# Designing a nanobody against V-type ATP synthase subunit E

The target is V-type ATP synthase subunit E from Urinicoccus: MSNLDNILEKIHADAENEAKVILDQANREKEAILAEKKKQGEDDYHRILKKAEEEAKVAYEKVKSKNSLKSRDRILAKEEEVVDAVLGRVKDQLKAMDSQSFIGYLKKALAQVDDSQAYSLRVPEKYYQEVQKENLPVRLLEDFVDQGFVLSSGNIIYNGSFDNLIESKKDELEKMVSDQLFEK

The starting nanobody, numbered sequentially rather than by an antibody scheme: QVQLQESGGGLVQAGGSLRLSCAASGRTFSIYYMGWFRQAPGKEREFVATVDLSFGIEVYADFVKGRFTLSRDNAKNMVYLQMNSLKPEDTAVYYCGATTSPMLSVERYSFDYWGQGTQVTVSS

Predicted complex (target, then binder):
Amino acid sequence: MSNLDNILEKIHADAENEAKVILDQANREKEAILAEKKKQGEDDYHRILKKAEEEAKVAYEKVKSKNSLKSRDRILAKEEEVVDAVLGRVKDQLKAMDSQSFIGYLKKALAQVDDSQAYSLRVPEKYYQEVQKENLPVRLLEDFVDQGFVLSSGNIIYNGSFDNLIESKKDELEKMVSDQLFEK
Amino acid sequence: QVQLQESGGGLVQAGGSLRLSCAASGRTFSIYYMGWFRQAPGKEREFVATVDLSFGIEVYADFVKGRFTLSRDNAKNMVYLQMNSLKPEDTAVYYCGATTSPMLSVERYSFDYWGQGTQVTVSS
């Protein structure tokens, strides 16, 4: 039991590292394309972020000056709106990954599960035909999910959702936004 | 880091109903699954039902087929167990459980976090 738990933990950590390598490689390819095209992608990212920060500052200053009483609840509500919008964009980008990247992510997760089980797999509809062509050792279902994937076999479920990763970043992002809003 | 609080237990006559509630607090963003286990006196803790918080996939133990219904309110970090057609053999302490692992095997691993339990007693 403890040896199996250690092996499973290592397999999970190795899969997370490989997924990180794939994401890092995809990010490097994006950066290379942007660099080849005069770094407009990175400049656009910073311009969009700076514009959003300026719009937030202007909105914040208008609320502050129009409302002579400071309202911590209104400021915190605005902060949460910004955080949710950013997290929504991140989720949309993860959901927009191409089919080959998704299949790579899926195959790494499949390597973590017990081969002796007969798994059913649910994927987003847009990847269904490309995943079917891979002839993976799973029962591919026509019961789609909106992101990530689900593997199941009787008493075993593997949750391949992006939701927990995105939510784990929410606290970090809320602190960064709060620091920007309250820096003075 | 994750705290679970059950409520809703009590004494009920056979054929009756109870609704258990479990509230999660703390670092709830790390939870993949929430569910219910029970332990009768002198027996091992056994799986009752679980739900995947991302996709809403529910798994029930065979013995609860059709009698118990699991539901969730993600906005409140709540999971509920509606128990109908209760039998004396359903008498047990019912525990809410949660796990931060993306993989769940109800046969091999218990959940990472547990509540204090709530007593359900079904009289004949």
């Amino acid at each position: 039991m403890s040896n199996l738990d250690n092996i499973l933990e290592k397999i999970h950590a190795d899969a997370e590292n490989e997924a990180k390598v794939i994401l890092d490689q995809a990010n490097r390819e994006k950066e290379a394309i942007l660099a080849e095209k005069k770094k407009q992608g990175e400049d656009d990212y910073h311009r969009i972020l700076k514009k959003a920060e300026e719009e937030a500052k202007v909105a914040y200053e208008k609320v502050k000056s129009k409302n002579s009483l400071k309202s911590r609840d209104r400021i915190l509500a605005k902060e949460e709106e910004v955080v949710d919008a950013v997290l929504g964009r991140v989720k949309d980008q993860l959901k927009a990954m191409d089919s080959q990247s998704f299949i790579g992510y899926l195959k790494k997760a499949l390597a973590q599960v017990d081969d002796s089980q007969a798994y059913s797999l649910r994927v987003p509809e847009k990847y269904y035909q490309e995943v079917q062509k891979e002839n993976l050792p799973v029962r591919l279902l026509e019961d789609f999910v909106d992101q990530g994937f689900v593997l199941s076999s009787g008493n075993i479920i593997y949750n391949g959702s992006f939701d927990n990763l995105i939510e784990s970043k929410k606290d970090e992002l809320e602190k960064m936004v709060s620091d920007q809003l309250f820096e003075k | 880091q994750v705290q679970l609080q059950e409520s809703g237990g009590g004494l009920v006559q056979a054929g009756g109903s109870l609704r258990l509630s479990c509230a999660a607090s703390g670092r709830t963003f790390s939870i993949y699954y929430m569910g219910w286990f029970r332990q009768a006196p002198g027996k091992e803790r056994e799986f009752v039902a679980t739900v995947d918080l991302s996709f809403g996939i529910e798994v029930y133990a065979d013995f609860v087929k059709g009698r118990f219904t699991l539901s969730r309110d993600n906005a409140k970090n709540m999971v509920y167990l509606q128990m109908n057609s209760l039998k004396p053999e359903d008498t047990a302490v019912y525990y809410c459980g949660a796990t931060t692992s993306p993989m769940l095997s109800v046969e091999r691993y218990s959940f990472d976090y547990w509540g204090q339990g709530t007593q359900v007693t079904v009289s004949s």

All structures here are modelled, and effects on binding are predicted from those models rather than measured.

## Serine in place of Phe55, phenylalanine in place of Val59, aspartate in place of Pro102, methionine in place of Leu104

How does the nanobody take these mutations in CDR2 and CDR3? They are predicted to impair binding. The mutant has no reliable placement, so only the old contacts offer clues. Phe55 lies against the target's Val145, Phe149 and Val150, a nonpolar patch that little serine probably cannot cover.

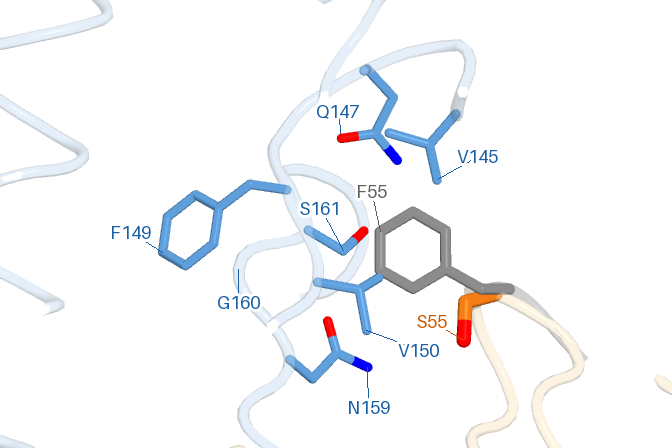
Serine in place of Phe55, overlaid on the earlier pose near the target's Phe149 and Val150, with the old side chain gray, the new orange and the target blue. Throughout, dashed lines are the polar contacts of just the one model drawn; the discussion ignores those that don't recur across predictions.

## Asparagine in place of Asp52, leucine in place of Ile57, serine in place of Pro102

What about milder substitutions in the same loops? This mutant comes out behind in the prediction, with its position uncertain. In the parent sequence, Asp52 and the backbone of Pro102 both hydrogen-bond to the target's Asn159, while Ile57 touches its Val150. Any of these could be disturbed.

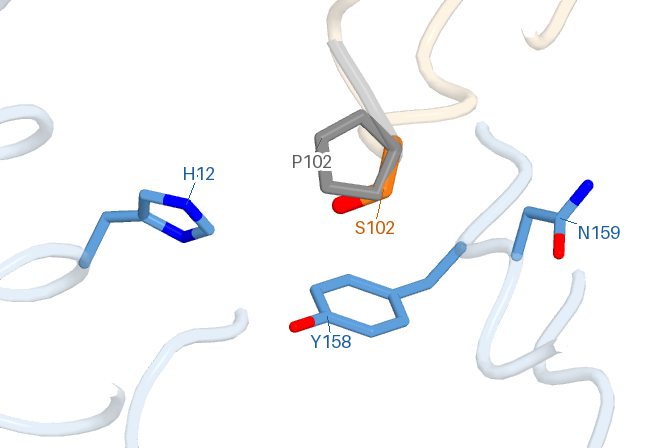
Serine in place of Pro102, overlaid on the earlier pose near the target's Tyr158 and Asn159.

## Leucine in place of Tyr33, phenylalanine in place of Met103, isoleucine in place of Leu104, phenylalanine in place of Tyr109

Can CDR1 and CDR3 accept different hydrophobic shapes? The set is computed to be unfavorable and yields no dependable model. Tyr33, Met103 and Leu104 line the target's strand from Ile156 to Asn159, where shape may matter as much as greasiness.

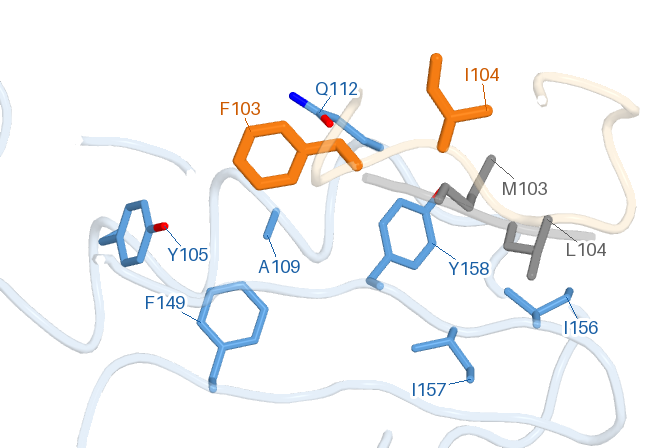
Phenylalanine in place of Met103 and isoleucine in place of Leu104, near the target's Ile156, Ile157 and Tyr158.

## Tyrosine in place of Ile31, glycine in place of Pro102, tyrosine in place of Leu104, histidine in place of Arg108

Do side chains matter at these CDR1 and CDR3 positions? Their replacement is predicted to destabilize the complex. Ile31, Pro102 and Leu104 bond through their backbones to the target's Asn164, Asn159 and Ile157. New side chains might reshape those backbones, though the mutant's pose is too uncertain to tell.

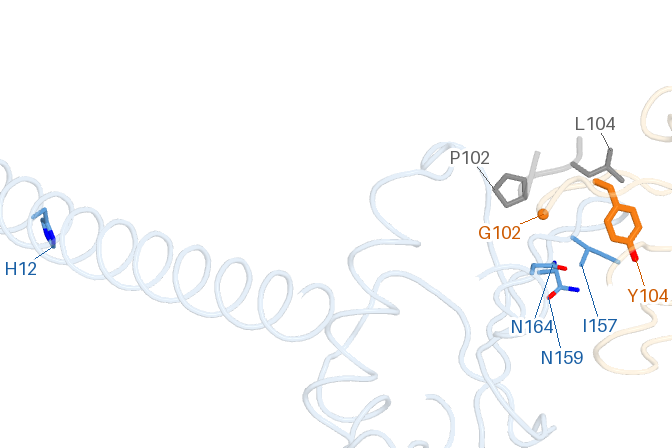
Glycine in place of Pro102 and tyrosine in place of Leu104, near the target's Ile157 and Asn159.

## Glycine in place of Ser30, serine in place of Ile31, aspartate in place of Ser54

What follows from trimming CDR1 and adding a charge to CDR2? The combination is predicted to be harmful, and no convincing pose emerges. Ser54 hydrogen-bonds to the target's Ser161; an aspartate there might be repelled by the target's nearby Asp163.

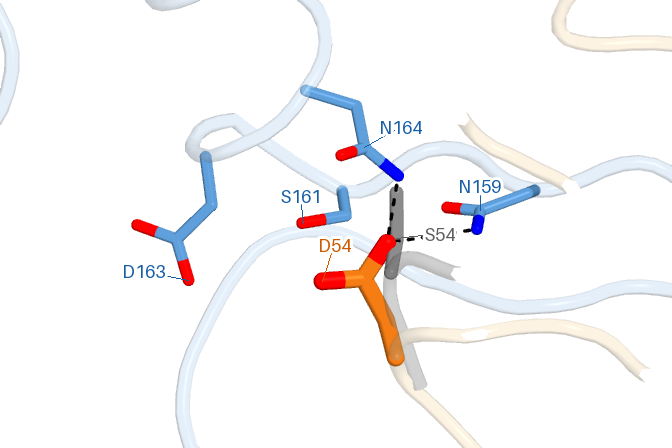
Aspartate in place of Ser54, near the target's Ser161 and Asp163.

## Tyrosine in place of Phe55, asparagine in place of Glu107, glycine in place of Tyr109

How does an extra hydroxyl in CDR2 fare alongside two CDR3 mutations? The mutant is predicted to improve binding and becomes the parent sequence. Tyr55 keeps most of the old packing and adds hydrogen bonds to the target's backbone at Gln147, Phe149 and Ser161. Asn107 gives up a hydrogen bond to the target's Asn155, and position 109 has no lasting contact either way. Tyrosine is the likeliest contributor, though it is not tested alone.

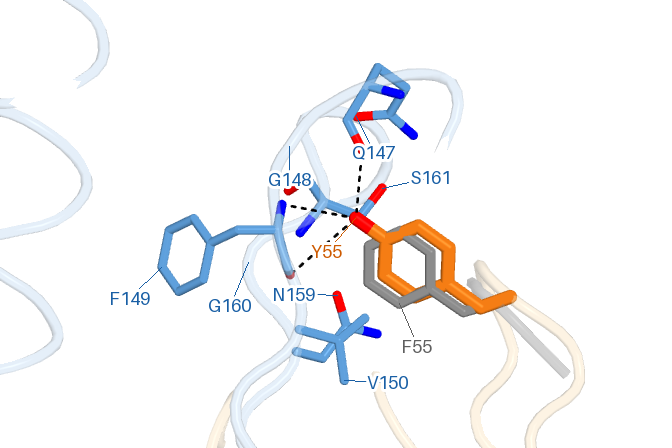
Tyrosine in place of Phe55, near the target's Gln147, Phe149 and Ser161.

## Asparagine in place of Phe29, proline in place of Ser54

What happens with a polar residue in CDR1 and a rigid one in CDR2? The pair is computed to be unfavorable. Phe29 rests on the target's helix at Glu167, Ser168 and Asp171, whereas asparagine reaches only Glu167. Proline, which cannot donate hydrogen bonds, loses those of Ser54 to the target's Asn159, Ser161 and Asn164.

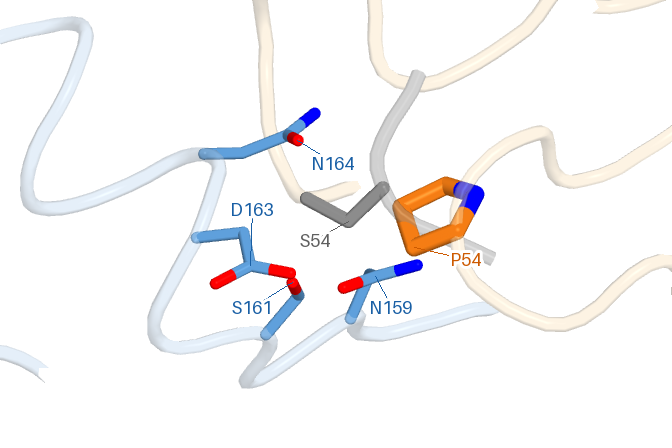
Proline in place of Ser54, near the target's Asn159, Ser161 and Asn164.

## Arginine in place of Tyr32, aspartate in place of Asn107

Are charges welcome at these CDR1 and CDR3 sites? They are predicted to impair binding. Arg32 still touches the target's Asn164 but, unlike the flat tyrosine ring, misses Asn159. Neighboring Ile31 loses its backbone hydrogen bond, and Asp107 drops a faint contact with the target's Asn155.

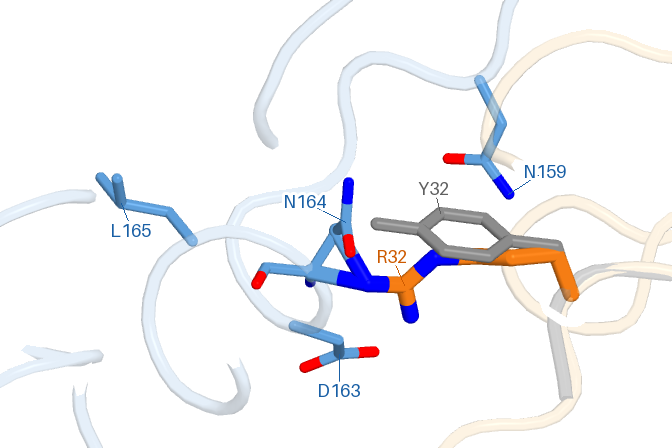
Arginine in place of Tyr32 near the target's Asn159 and Asn164, with the old binder overlaid on the new pose.

## Threonine in place of Asp52, phenylalanine in place of Ser54

How does CDR2 respond to this pair? The mutant comes out far behind in the prediction, without a trustworthy pose. Both original residues hydrogen-bond to the target's Asn159, and a bulky phenyl ring probably suits this polar spot poorly.

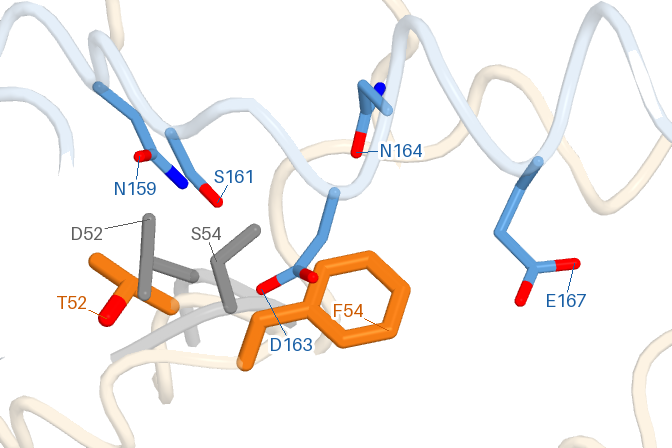
Threonine in place of Asp52 and phenylalanine in place of Ser54, near the target's Asn159 and Ser161.

## Asparagine in place of Arg27, valine in place of Tyr55, glutamine in place of Asn107

What does one mutation in each loop do? Together they are predicted to be very harmful, and the placement becomes unreliable. Asparagine cannot reproduce the salt bridge from Arg27 to the target's Asp171, and valine lacks both the reach and the hydroxyl of Tyr55.

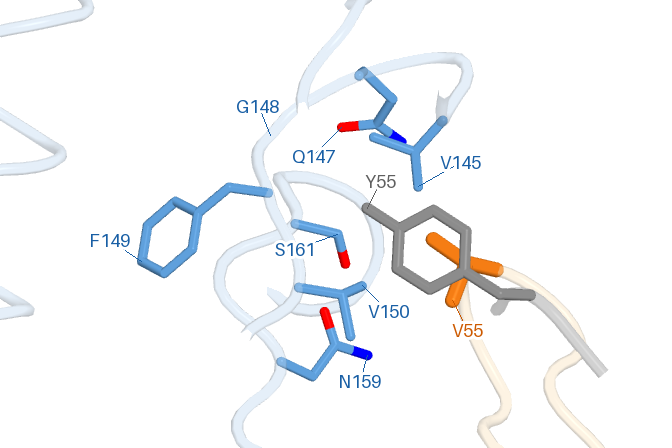
Valine in place of Tyr55, near the target's Val145, Phe149 and Val150.

## Leucine in place of Ile31, threonine in place of Leu104

Does it matter where these CDR1 and CDR3 side chains branch? The swaps are predicted to destabilize the complex severely, leaving no credible pose. Both original residues bond through backbone atoms, which the replacements also have, so the contacts do not explain the loss.

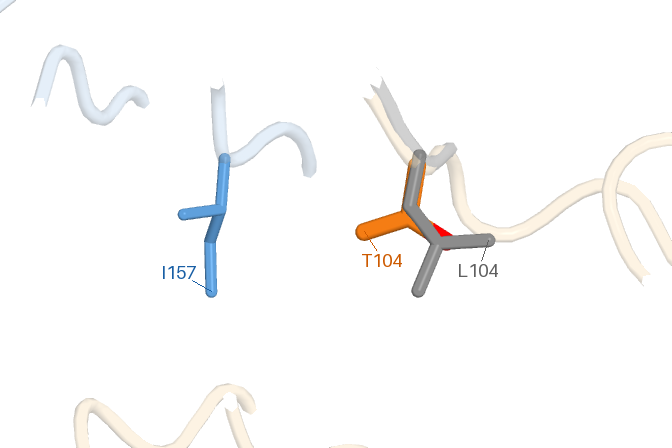
Threonine in place of Leu104, beside the target's Ile157.

## Tyrosine in place of Phe29, histidine in place of Ser54, methionine in place of Tyr55, phenylalanine in place of Pro102

What if rings are redistributed across the three loops? The result is computed to be strongly unfavorable, with an unresolved pose. Methionine cannot supply the hydroxyl bonds of Tyr55, and new rings at 54 and 102 may crowd the target's Asn159.

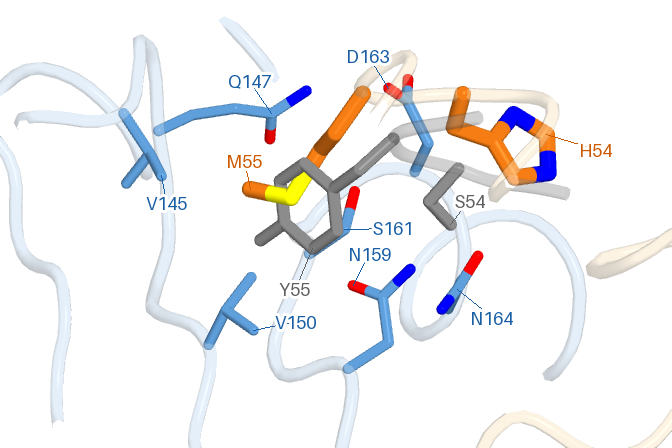
Methionine in place of Tyr55 and histidine in place of Ser54, near the target's Val150, Asn159 and Ser161.

## Lysine in place of Arg27, arginine in place of Phe29, leucine in place of Pro102

How does a more positive CDR1 fare with leucine in CDR3? It falls far behind in the prediction and cannot be placed with confidence. Although the target's Glu167 and Asp171 are acidic, charge may not make up for the packing of Phe29. Losing the stiffness of Pro102 may also contribute.

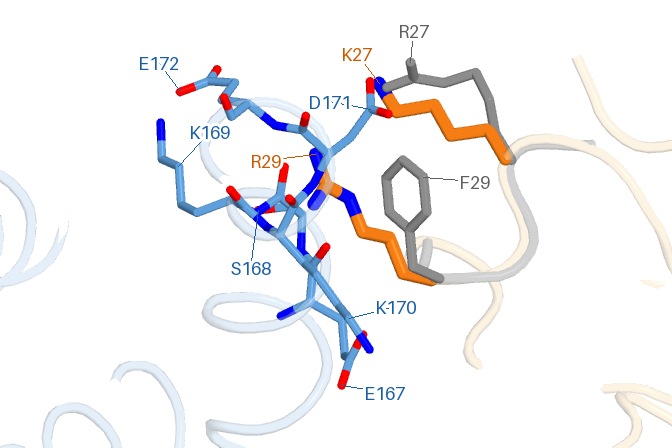
Arginine in place of Phe29 and lysine in place of Arg27, overlaid on the earlier pose near the target's Glu167 and Asp171.

## Tyrosine in place of Ser30, phenylalanine in place of Tyr33, asparagine in place of Ser54, asparagine in place of Pro102

What do two CDR1 aromatics and two amides bring? They are predicted to stabilize the complex, and all four enter the parent sequence. Asn54 keeps serine's hydrogen bonds while adding packing on the target's Asn159 and Ser161. Asn102 retains the backbone pairing with Asn159 and adds another bond to that residue's backbone, so proline is not essential.

Tyr30 reaches the target's Ser168, while Phe33 stays on its Ile157 but gives up tyrosine's hydrogen bonds. The amides plausibly suit this polar patch, but no single mutation can take the credit.

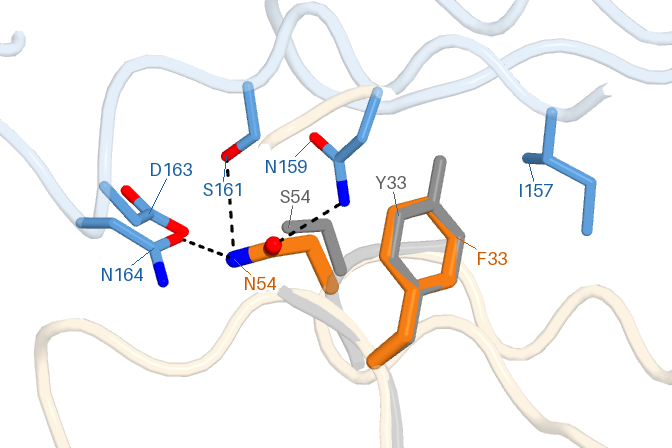
Asparagine in place of Ser54 and phenylalanine in place of Tyr33 near the target's Ile157, Asn159 and Ser161, with the old binder overlaid on the new pose.

## Glycine in place of Val106, serine in place of Arg108

What comes of shrinking two CDR3 side chains? This is predicted to be helpful, and both mutations are kept. Gly106 only grazes the target's Asn155, losing valine's packing and backbone bond, and position 108 has no stable contact before or after. These contacts do not explain the gain. Perhaps the nanobody settles differently, since its Phe29 regains contact with the target's Asp171 and its Ile57 meets the target's Ile157.

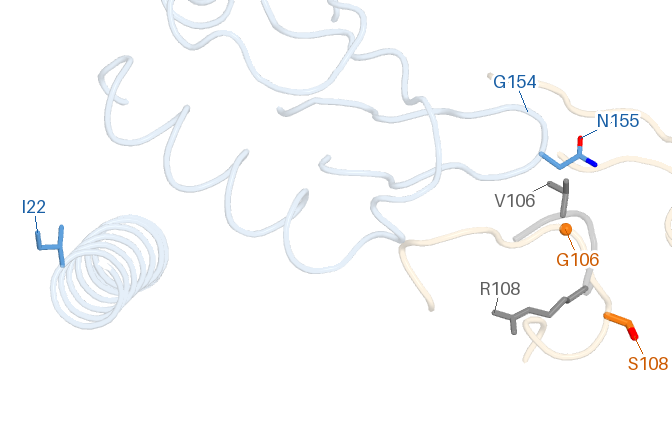
Glycine in place of Val106 and serine in place of Arg108, near the target's Gly154 and Asn155.

## Threonine in place of Arg27, glutamate in place of Ile57

What if CDR1 loses a charge and CDR2 gains one? The pair is predicted to be harmless but no real help, so the parent sequence stays. Thr27 loses the salt bridge to the target's Asp171, while Glu57 forms one with its Arg122 and keeps the old packing. The two effects may cancel.

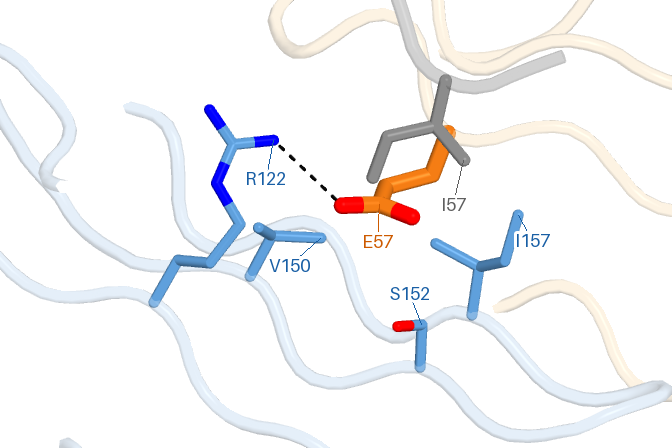
Glutamate in place of Ile57, near the target's Arg122, Val150 and Ile157.

## What does this target want from a binder?

The best design is the mutant that introduces Gly106 and Ser108: QVQLQESGGGLVQAGGSLRLSCAASGRTFYIYFMGWFRQAPGKEREFVATVDLNYGIEVYADFVKGRFTLSRDNAKNMVYLQMNSLKPEDTAVYYCGATTSNMLSGNSGSFDYWGQGTQVTVSS

It comes out far ahead of the start in the prediction, with a moderately confident interface.

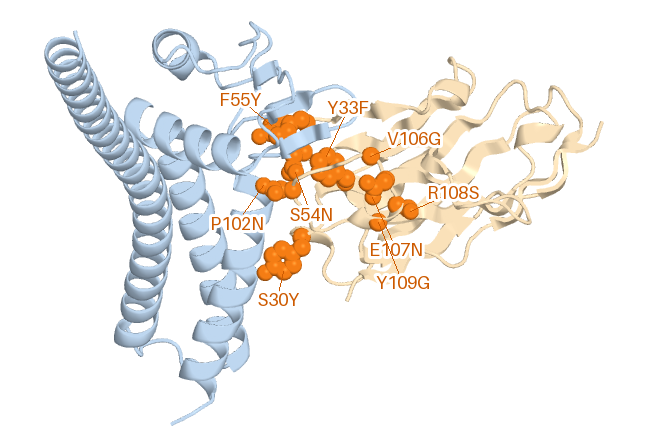
The final complex, with the target pale blue, the binder pale orange and side chains that differ from the start as orange spheres.

The predictions favor a binder built around the target's Ile157 to Asn164 stretch. The binder's Asn102 and Leu104 pair with the strand backbone, while Tyr32, Phe33 and Met103 pack along it. Compact polar side chains at binder positions 52, 54 and 102 suit the target's Asn159. Tyr55 offers a ring for the neighboring nonpolar patch and a hydroxyl for backbone bonds.

Along the target's helix, the models favor aromatics at binder positions 29 and 30, Ile31 bonding through its backbone, and Arg27 opposite Asp171, although that salt bridge may be tradable. Small residues suit binder positions 106 to 109.

The predictions discourage removing the ring at 29, 32 or 55, putting proline, aspartate or an aromatic at 54, and replacing Ile31, Asp52 or Leu104. Because every mutant combines mutations, each of these preferences remains an inference.